# Side chains at the interface of a minibinder and its target

Our target was phosphatidylinositol kinase from Clostridium, possibly just one domain of it.

Target sequence: MTNNHIEDKEHTHKNEPHIHGGKYIGEKKDGKAHGEGTYLYKDGSKYVGQWKDDKMHGQGVHTWACGEKYIGQWENDDKHGYGIYTWPDGESYVGQWKNGIKYGDGIYTFSNGEKYIGEWKDDKIHGEGIYICEDGEKYIGTWEDDEAVSYKKI

Starting binder sequence: MDILEDIAEILKEFGDEEVDEKIEELKDLLFKFPTNKNDDDQTELLEEIIKLAFDIARIIIKR

Predicted structure:
């Protein structure tokens, strides 16, 4: 039997500083993006939402050219607060974010339909949670760094 | 995008008198969730949904 390691996606896109090659359409204050606006990146990525002093802030939707998408809260160009992140292969994370990193309470759906409902730290499954297997079996337990430490079937 | 709908059904399988009322509240929030909308209402409902789902999950884990 293989180990208890869980293969969630460790990293999401970090937002690059807005570079001169893109295009901003929206509200401004003192020459900076501020309020509602859209930024169109040269690579086809896009942000629609709120801005503060040229930084994504408040509620917004970012789509990446690769097909990844984030809907939720932003602070200082980072995913923050509560948000939904989806990958093109059907995986998703719904939960808390801090400085662009999954943390706190979050629900992860794997591409095969398995789910983790529980705690996160540093983009990894970490803490107490419930794991739902593809065959419908359910486990309650504790994880550390994407690895099951103790669990019981329920 | 029905990412969230499965959560209530999964948690319902552990239901008893302690969690059933919370599960019904969670279902009501999920029904209101604007899956095709990208606005402030969606973000506020998401926060409520996540908080309630984890209130339920913590009860289940403690059993």
């Amino acid at each position: 039997m293989t180990n208890n390691h869980i293969e969630d996606k460790e990293h999401t896109h970090k937002n690059e500083p807005h570079i001169h090659g893109g295009k901003y359409i929206g509200e401004k204050k003192d020459g900076k993006a501020h309020g509602e606006g859209t930024y169109l990146y040269k690579d086809g990525s896009k942000y629609v939402g709120q801005w503060k002093d040229d930084k994504m802030h408040g509620q917004g939707v970012h789509t990446w050219a690769c097909g990844e998408k984030y809907i939720g809260q932003w602070e200082n160009d980072d995913k923050h607060g509560y948000g939904i992140y989806t990958w093109p292969d059907g995986e998703s994370y719904v939960g808390q974010w801090k400085n662009g990193i999954k943390y706190g309470d979050g629900i992860y759906t794997f591409s095969n339909g398995e789910k983790y409902i529980g705690e996160w730290k540093d983009d990894k499954i970490h803490g107490e949670g419930i794991y739902i297997c593809e065959d419908g079996e359910k486990y309650i337990g504790t994880w550390e760094d994407d690895e099951a430490v103790s669990y019981k079937k329920i | 995008m029905d990412i969230l709908e499965d959560i209530a059904e999964i948690l319902k399988e552990f239901g008893d008198e302690e969690v059933d009322e919370k599960i019904e509240e969670l279902k009501d929030l999920l029904f209101k969730f604007p899956t095709n909308k990208n606005d402030d209402d969606q973000t506020e409902l998401l926060e409520e949904i996540i908080k309630l789902a984890f209130d339920i999950a913590r009860i289940i884990i403690k059993r």

The structures and binding outcomes were all predictions, with no experimental measurements behind them.

## Variant 1

We began with three binder substitutions: N to V at position 38, D to N at position 40, and I to Y at position 50. Together they were predicted to diminish binding sharply.

The binder shifted, with V38 meeting target I71 rather than V61, and N40 hydrogen bonding to the backbone of target G60. Of target Y82, V94 and G95, position 50 kept only V94. Perhaps tyrosine was too bulky there. The starting design remained the parent.

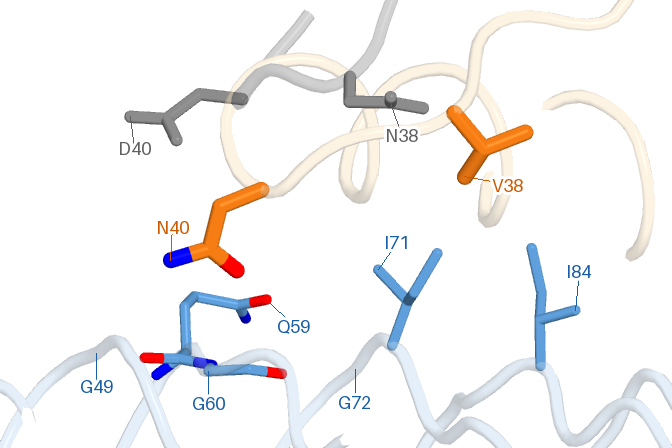
Binder substitutions D to N at position 40 and N to V at position 38 near target Q59, G60 and I71, with the old binder laid onto the new pose (old side chains gray, new orange, target blue). Here and below, any dashes link polar atoms that lie close in one sampled model; a bond that most other predictions lack is treated as absent in the text.

## Variant 2

With M to L at position 1 and R to I at position 58, the design was far less likely to bind, by the model.

In the parent, M1 rested on target I84, and R58 formed a salt bridge with target D105. Isoleucine could not supply that charge, a plausible cost, but the variant could not be placed reliably enough to read its contacts.

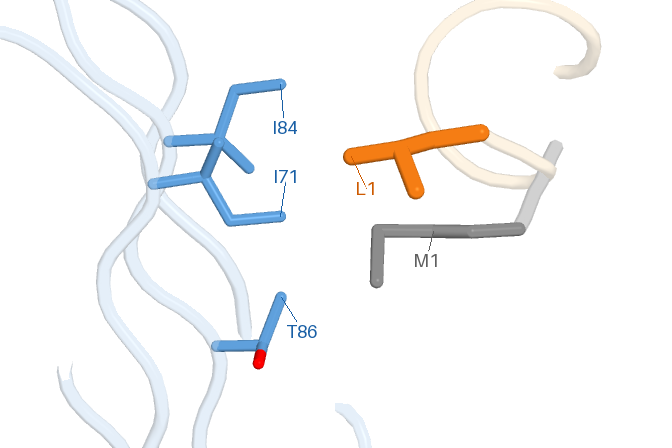
M to L at binder position 1, with target I71, I84 and T86.

## Variant 3

Pairing N to V at position 38 with T to Y at position 43 left predicted binding about the same.

The binder's loop residue 38 kept target V61 and added I71, while position 43 kept target Q59 and lost Q73. Gain and loss may have cancelled, and neither substitution was kept.

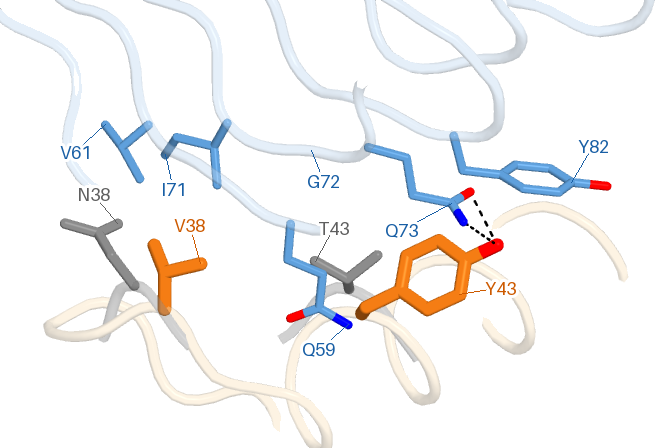
T to Y at binder position 43 and N to V at position 38, with target Q59, V61, I71 and Q73.

## Variant 4

Next came I to T at position 3, R to E at position 58, and I to R at position 60. This was expected to be a much weaker binder.

No dependable bound structure emerged, so the parent was our only guide. Its I3 and I60 had touched target S92 and I130, respectively, and glutamate at position 58 may have repelled target D105.

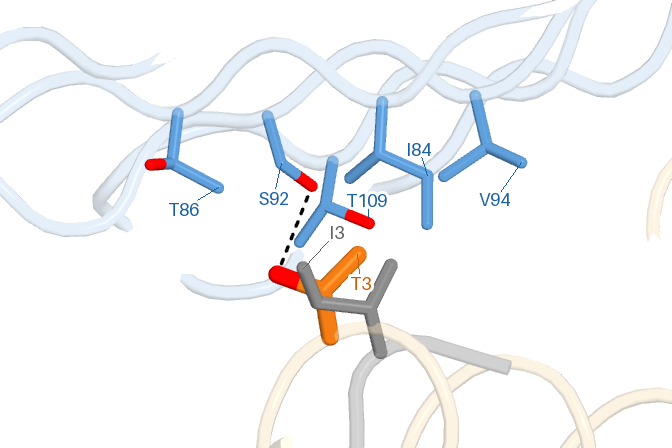
I to T at binder position 3, with target S92, V94 and T109.

## Variant 5

I to T at position 3 returned, alongside A to V at position 57. The pair was expected to help, and this variant became the parent.

Where binder I3 had simply leaned on target S92, threonine hydrogen bonded to it and also reached V94. Binder A57 had only grazed target I117 and I130; the larger valine settled against I130. Either gain could have outweighed the lost salt bridge between binder D6 and target K115.

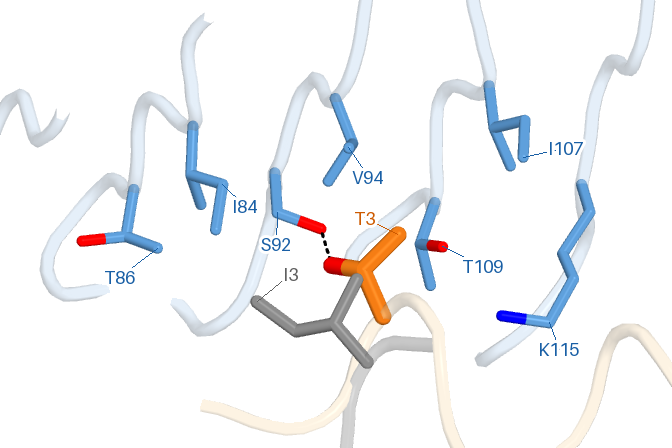
I to T at binder position 3, among target S92, V94, I107 and T109.

## Variant 6

D to W at position 39 and K to R at position 62 made the design neither more nor less likely to bind, by the model.

Binder D39 had lacked a steady partner, whereas tryptophan lay across target V48, G49 and V61. Position 62 stayed unengaged. The contacts did not explain why the added packing brought no benefit, and the parent stood.

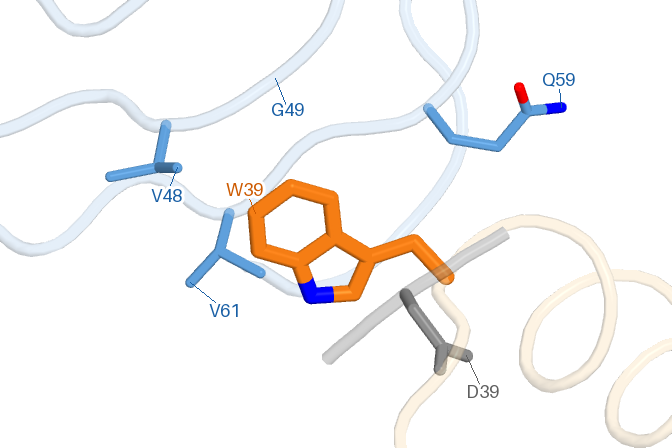
D to W at binder position 39, with target V48, G49, Q59 and V61.

## Variant 7

The combination of F to Y at position 14 and F to V at position 54 was expected to hurt badly.

F54, on the binder's third helix, had covered target D105, G106, I107, I117 and G118; valine reached only D105 and G118. Glycines leave a strand's backbone exposed, which probably suited a broad, flat ring. Meanwhile, binder position 14 kept target I154 but lost K138.

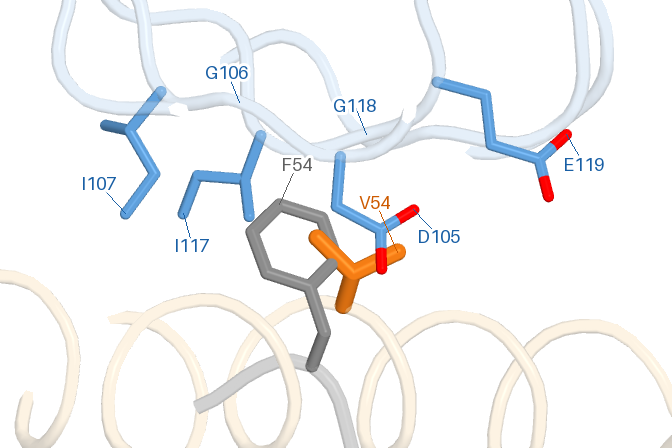
F to V at binder position 54, with target D105, G106, I107, I117 and G118.

## Variant 8

Here we had L to V at position 4, D to I at position 39, and D to Q at position 40. They were predicted to boost binding, and all were carried forward.

Unlike the aspartate it replaced, binder I39 nestled against target Q59, G60 and V61. Position 4 still touched target V94, and position 40 loosened its contact with target Q59. The new hydrophobic packing may have contributed, although tryptophan had also added contacts at position 39 without a predicted gain.

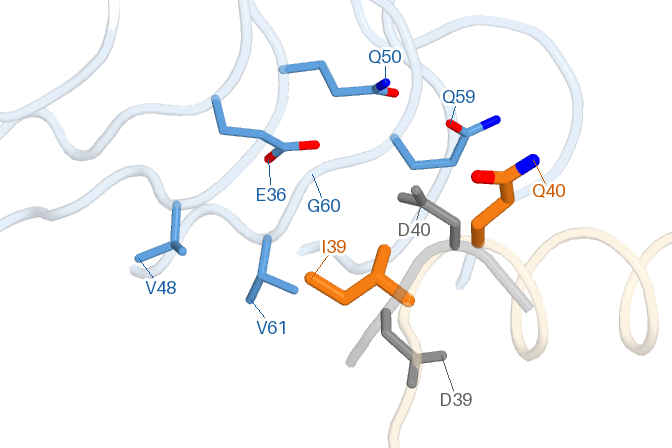
D to I at binder position 39 and D to Q at position 40, with target V48, Q59, G60 and V61.

## Variant 9

E to V at position 13, R to I at position 58, and I to L at position 60 gave what was expected to be a far weaker binder.

Binder V13 still touched target K138 but could not form the old salt bridge, and I58 let go of target D105. L60 sat more firmly on target I130, apparently too little compensation for the missing charge pairs.

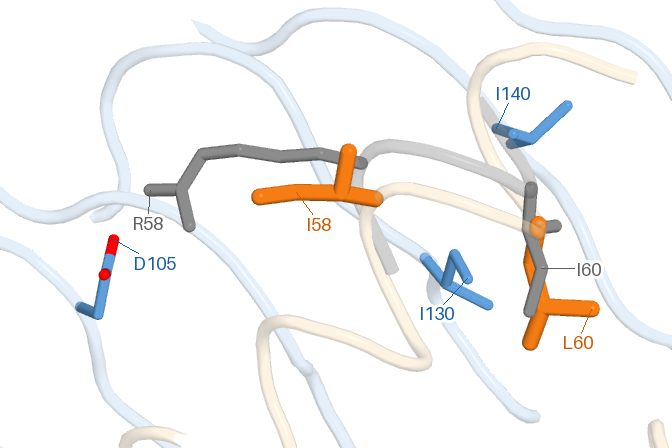
I to L at binder position 60 and R to I at position 58, with target D105, I130 and I140.

## Variant 10

Along the third helix came I to A at position 50, K to Q at position 51, and I to L at position 61. By the model, binding became much less likely.

Binder positions 51 and 61 kept their partners. Position 50, however, had spanned target Y82 and V94, and alanine reached only Y82. An underfilled hydrophobic patch was a reasonable suspect, though that substitution was not tested alone.

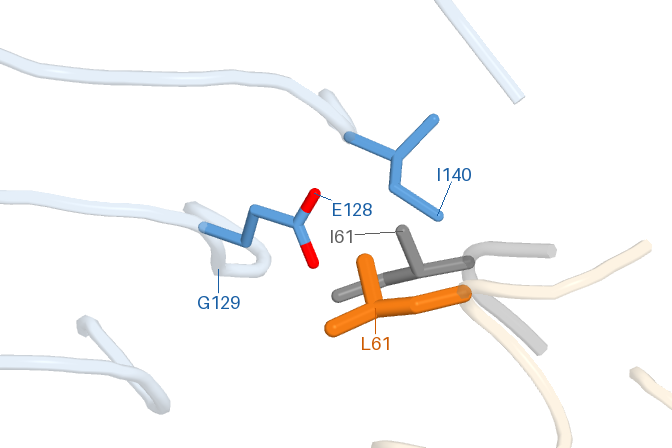
I to L at binder position 61, with target E128, G129 and I140.

## Variant 11

F to Y at position 14, with K to R at position 62, was expected to make little difference.

Binder Y14 met target K138 and I154 just as phenylalanine had, and R62 found no steady partner. Neither was kept, but the tolerance for tyrosine suggested that losing F54 had been the main trouble in variant 7.

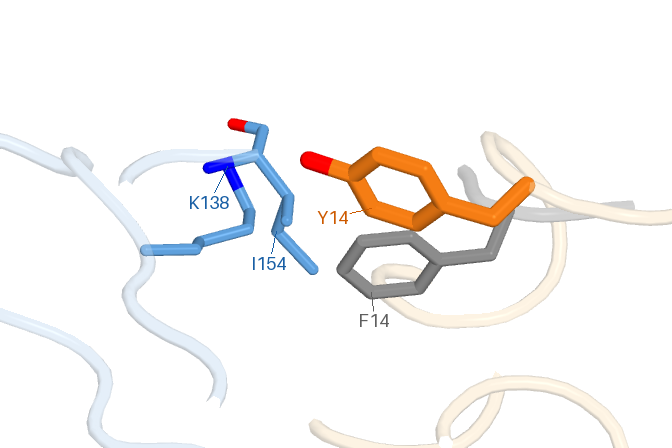
F to Y at binder position 14, with target K138 and I154.

## Variant 12

We then saw A to S at position 53 and F to V at position 54. Predicted binding fell steeply.

Binder V54 again lost target G106, I107 and I117. Position 53, previously unengaged, only brushed those isoleucines as serine, and a small polar side chain seemed a poor stand-in for the neighbouring ring.

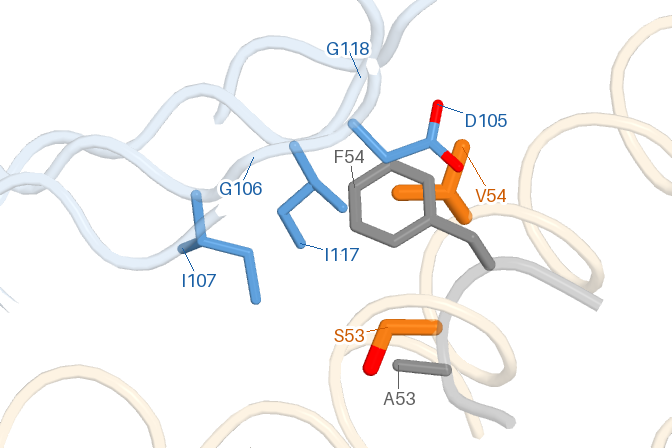
F to V at binder position 54 and A to S at position 53, with target D105, I107, I117 and G118.

## Variant 13

L to G at position 46 and E to A at position 47 were predicted to diminish binding.

Binder L46 had lain over target Y82, G83 and I84, whereas glycine scarcely reached Y82. A47 preserved its own contact with that tyrosine. Glycine probably cost packing, and may also have loosened the helix.

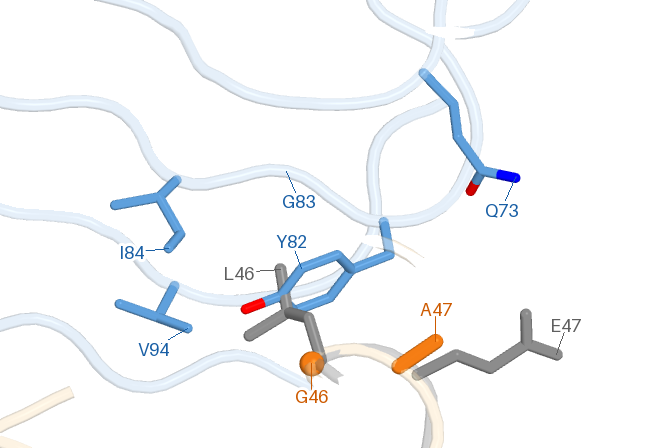
L to G at binder position 46 and E to A at position 47, with target Y82, G83 and I84.

## Variant 14

With I to V at position 7 and T to V at position 43, the design was expected to be a stronger binder, and it became the parent.

Binder V7 retained target I107 and I117. At position 43, exchanging a hydroxyl for a methyl kept target Q59 and Q73 and added G72, perhaps a snugger fit against the strand. Binder T3 also gained a hydrogen bond to target T109, so the credit could not be assigned to one site.

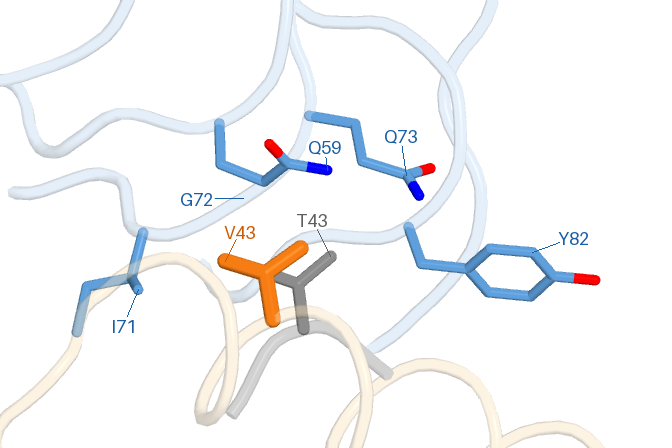
T to V at binder position 43, with target Q59, G72 and Q73.

## Variant 15

F to Y at position 14, G to E at position 15, and A to S at position 53 were together expected to hurt greatly.

Binder position 14 lost target K138 and I154, while positions 15 and 53 had no steady contacts before or after. Since tyrosine had been tolerated earlier, replacing the flexible loop glycine may have displaced the end of the first helix. A cost from S53 also remained possible.

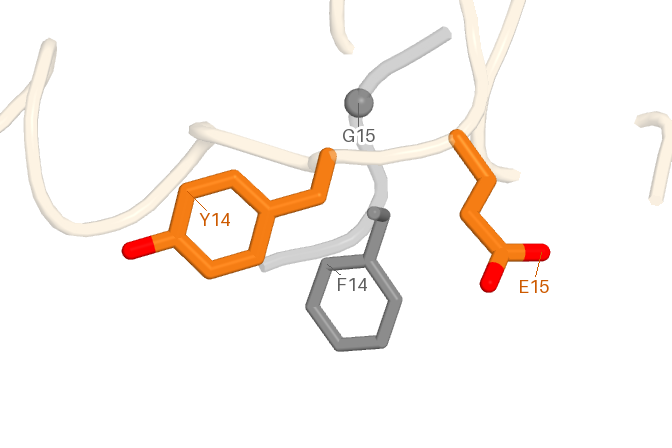
F to Y at binder position 14 and G to E at position 15, with the old binder laid onto the new pose.

## Variant 16

E to P at position 44 and F to V at position 54 left the design far less likely to bind, by the model.

Binder V54 held only target D105, again abandoning the isoleucines. Position 44 made no steady contact in either form, but proline, lacking a backbone amide hydrogen, could have distorted the third helix.

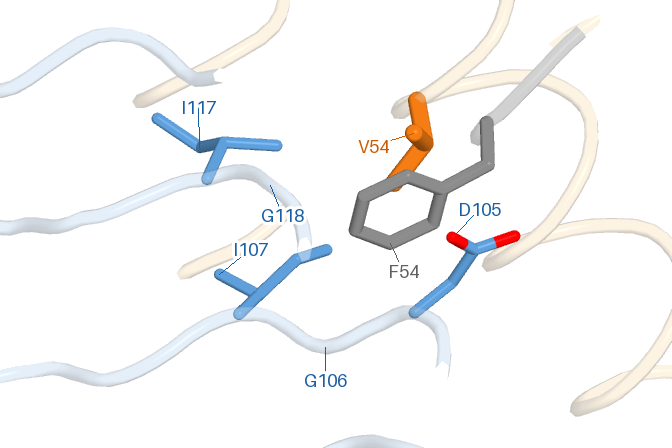
F to V at binder position 54, beside target D105, G106, I107, I117 and G118.

## What the predictions favored

The best design was variant 14, expected to be a much stronger binder than the start. It had accumulated T3, V4, V7, I39, Q40, V43 and V57.

Final sequence: MDTVEDVAEILKEFGDEEVDEKIEELKDLLFKFPTNKNIQDQVELLEEIIKLAFDIVRIIIKR

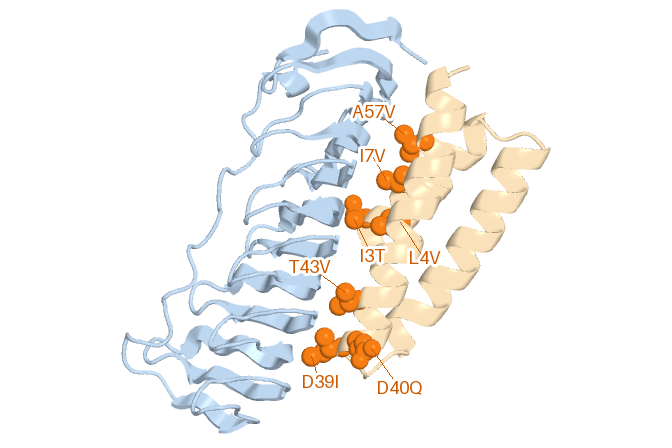
The final complex, with the target pale blue, the binder pale orange, and side chains that differ from the start as orange spheres.

The predictions favored a binder whose third helix laid well-fitted hydrophobic side chains across the target's strands. That meant an aromatic F54 over target G106, I107, I117 and G118, and medium aliphatic L46 and I50 around target Y82, I84 and V94. Branched I39, V43, V57 and I61 extended this binder surface, while the first helix supplied V7, I10 and a ring at position 14.

Among polar contacts, the favored design paired binder R58 with target D105, binder D6 and E13 with target K115 and K138, and binder T3 with a target hydroxyl.

Because substitutions always came in groups, the warnings were inferences. The predictions argued most consistently against shrinking binder F54 or removing the positive charge at position 58. More tentatively, they disfavored alanine or tyrosine at position 50, serine at position 53, losing the loop glycine at position 15, and putting glycine or proline into the third helix.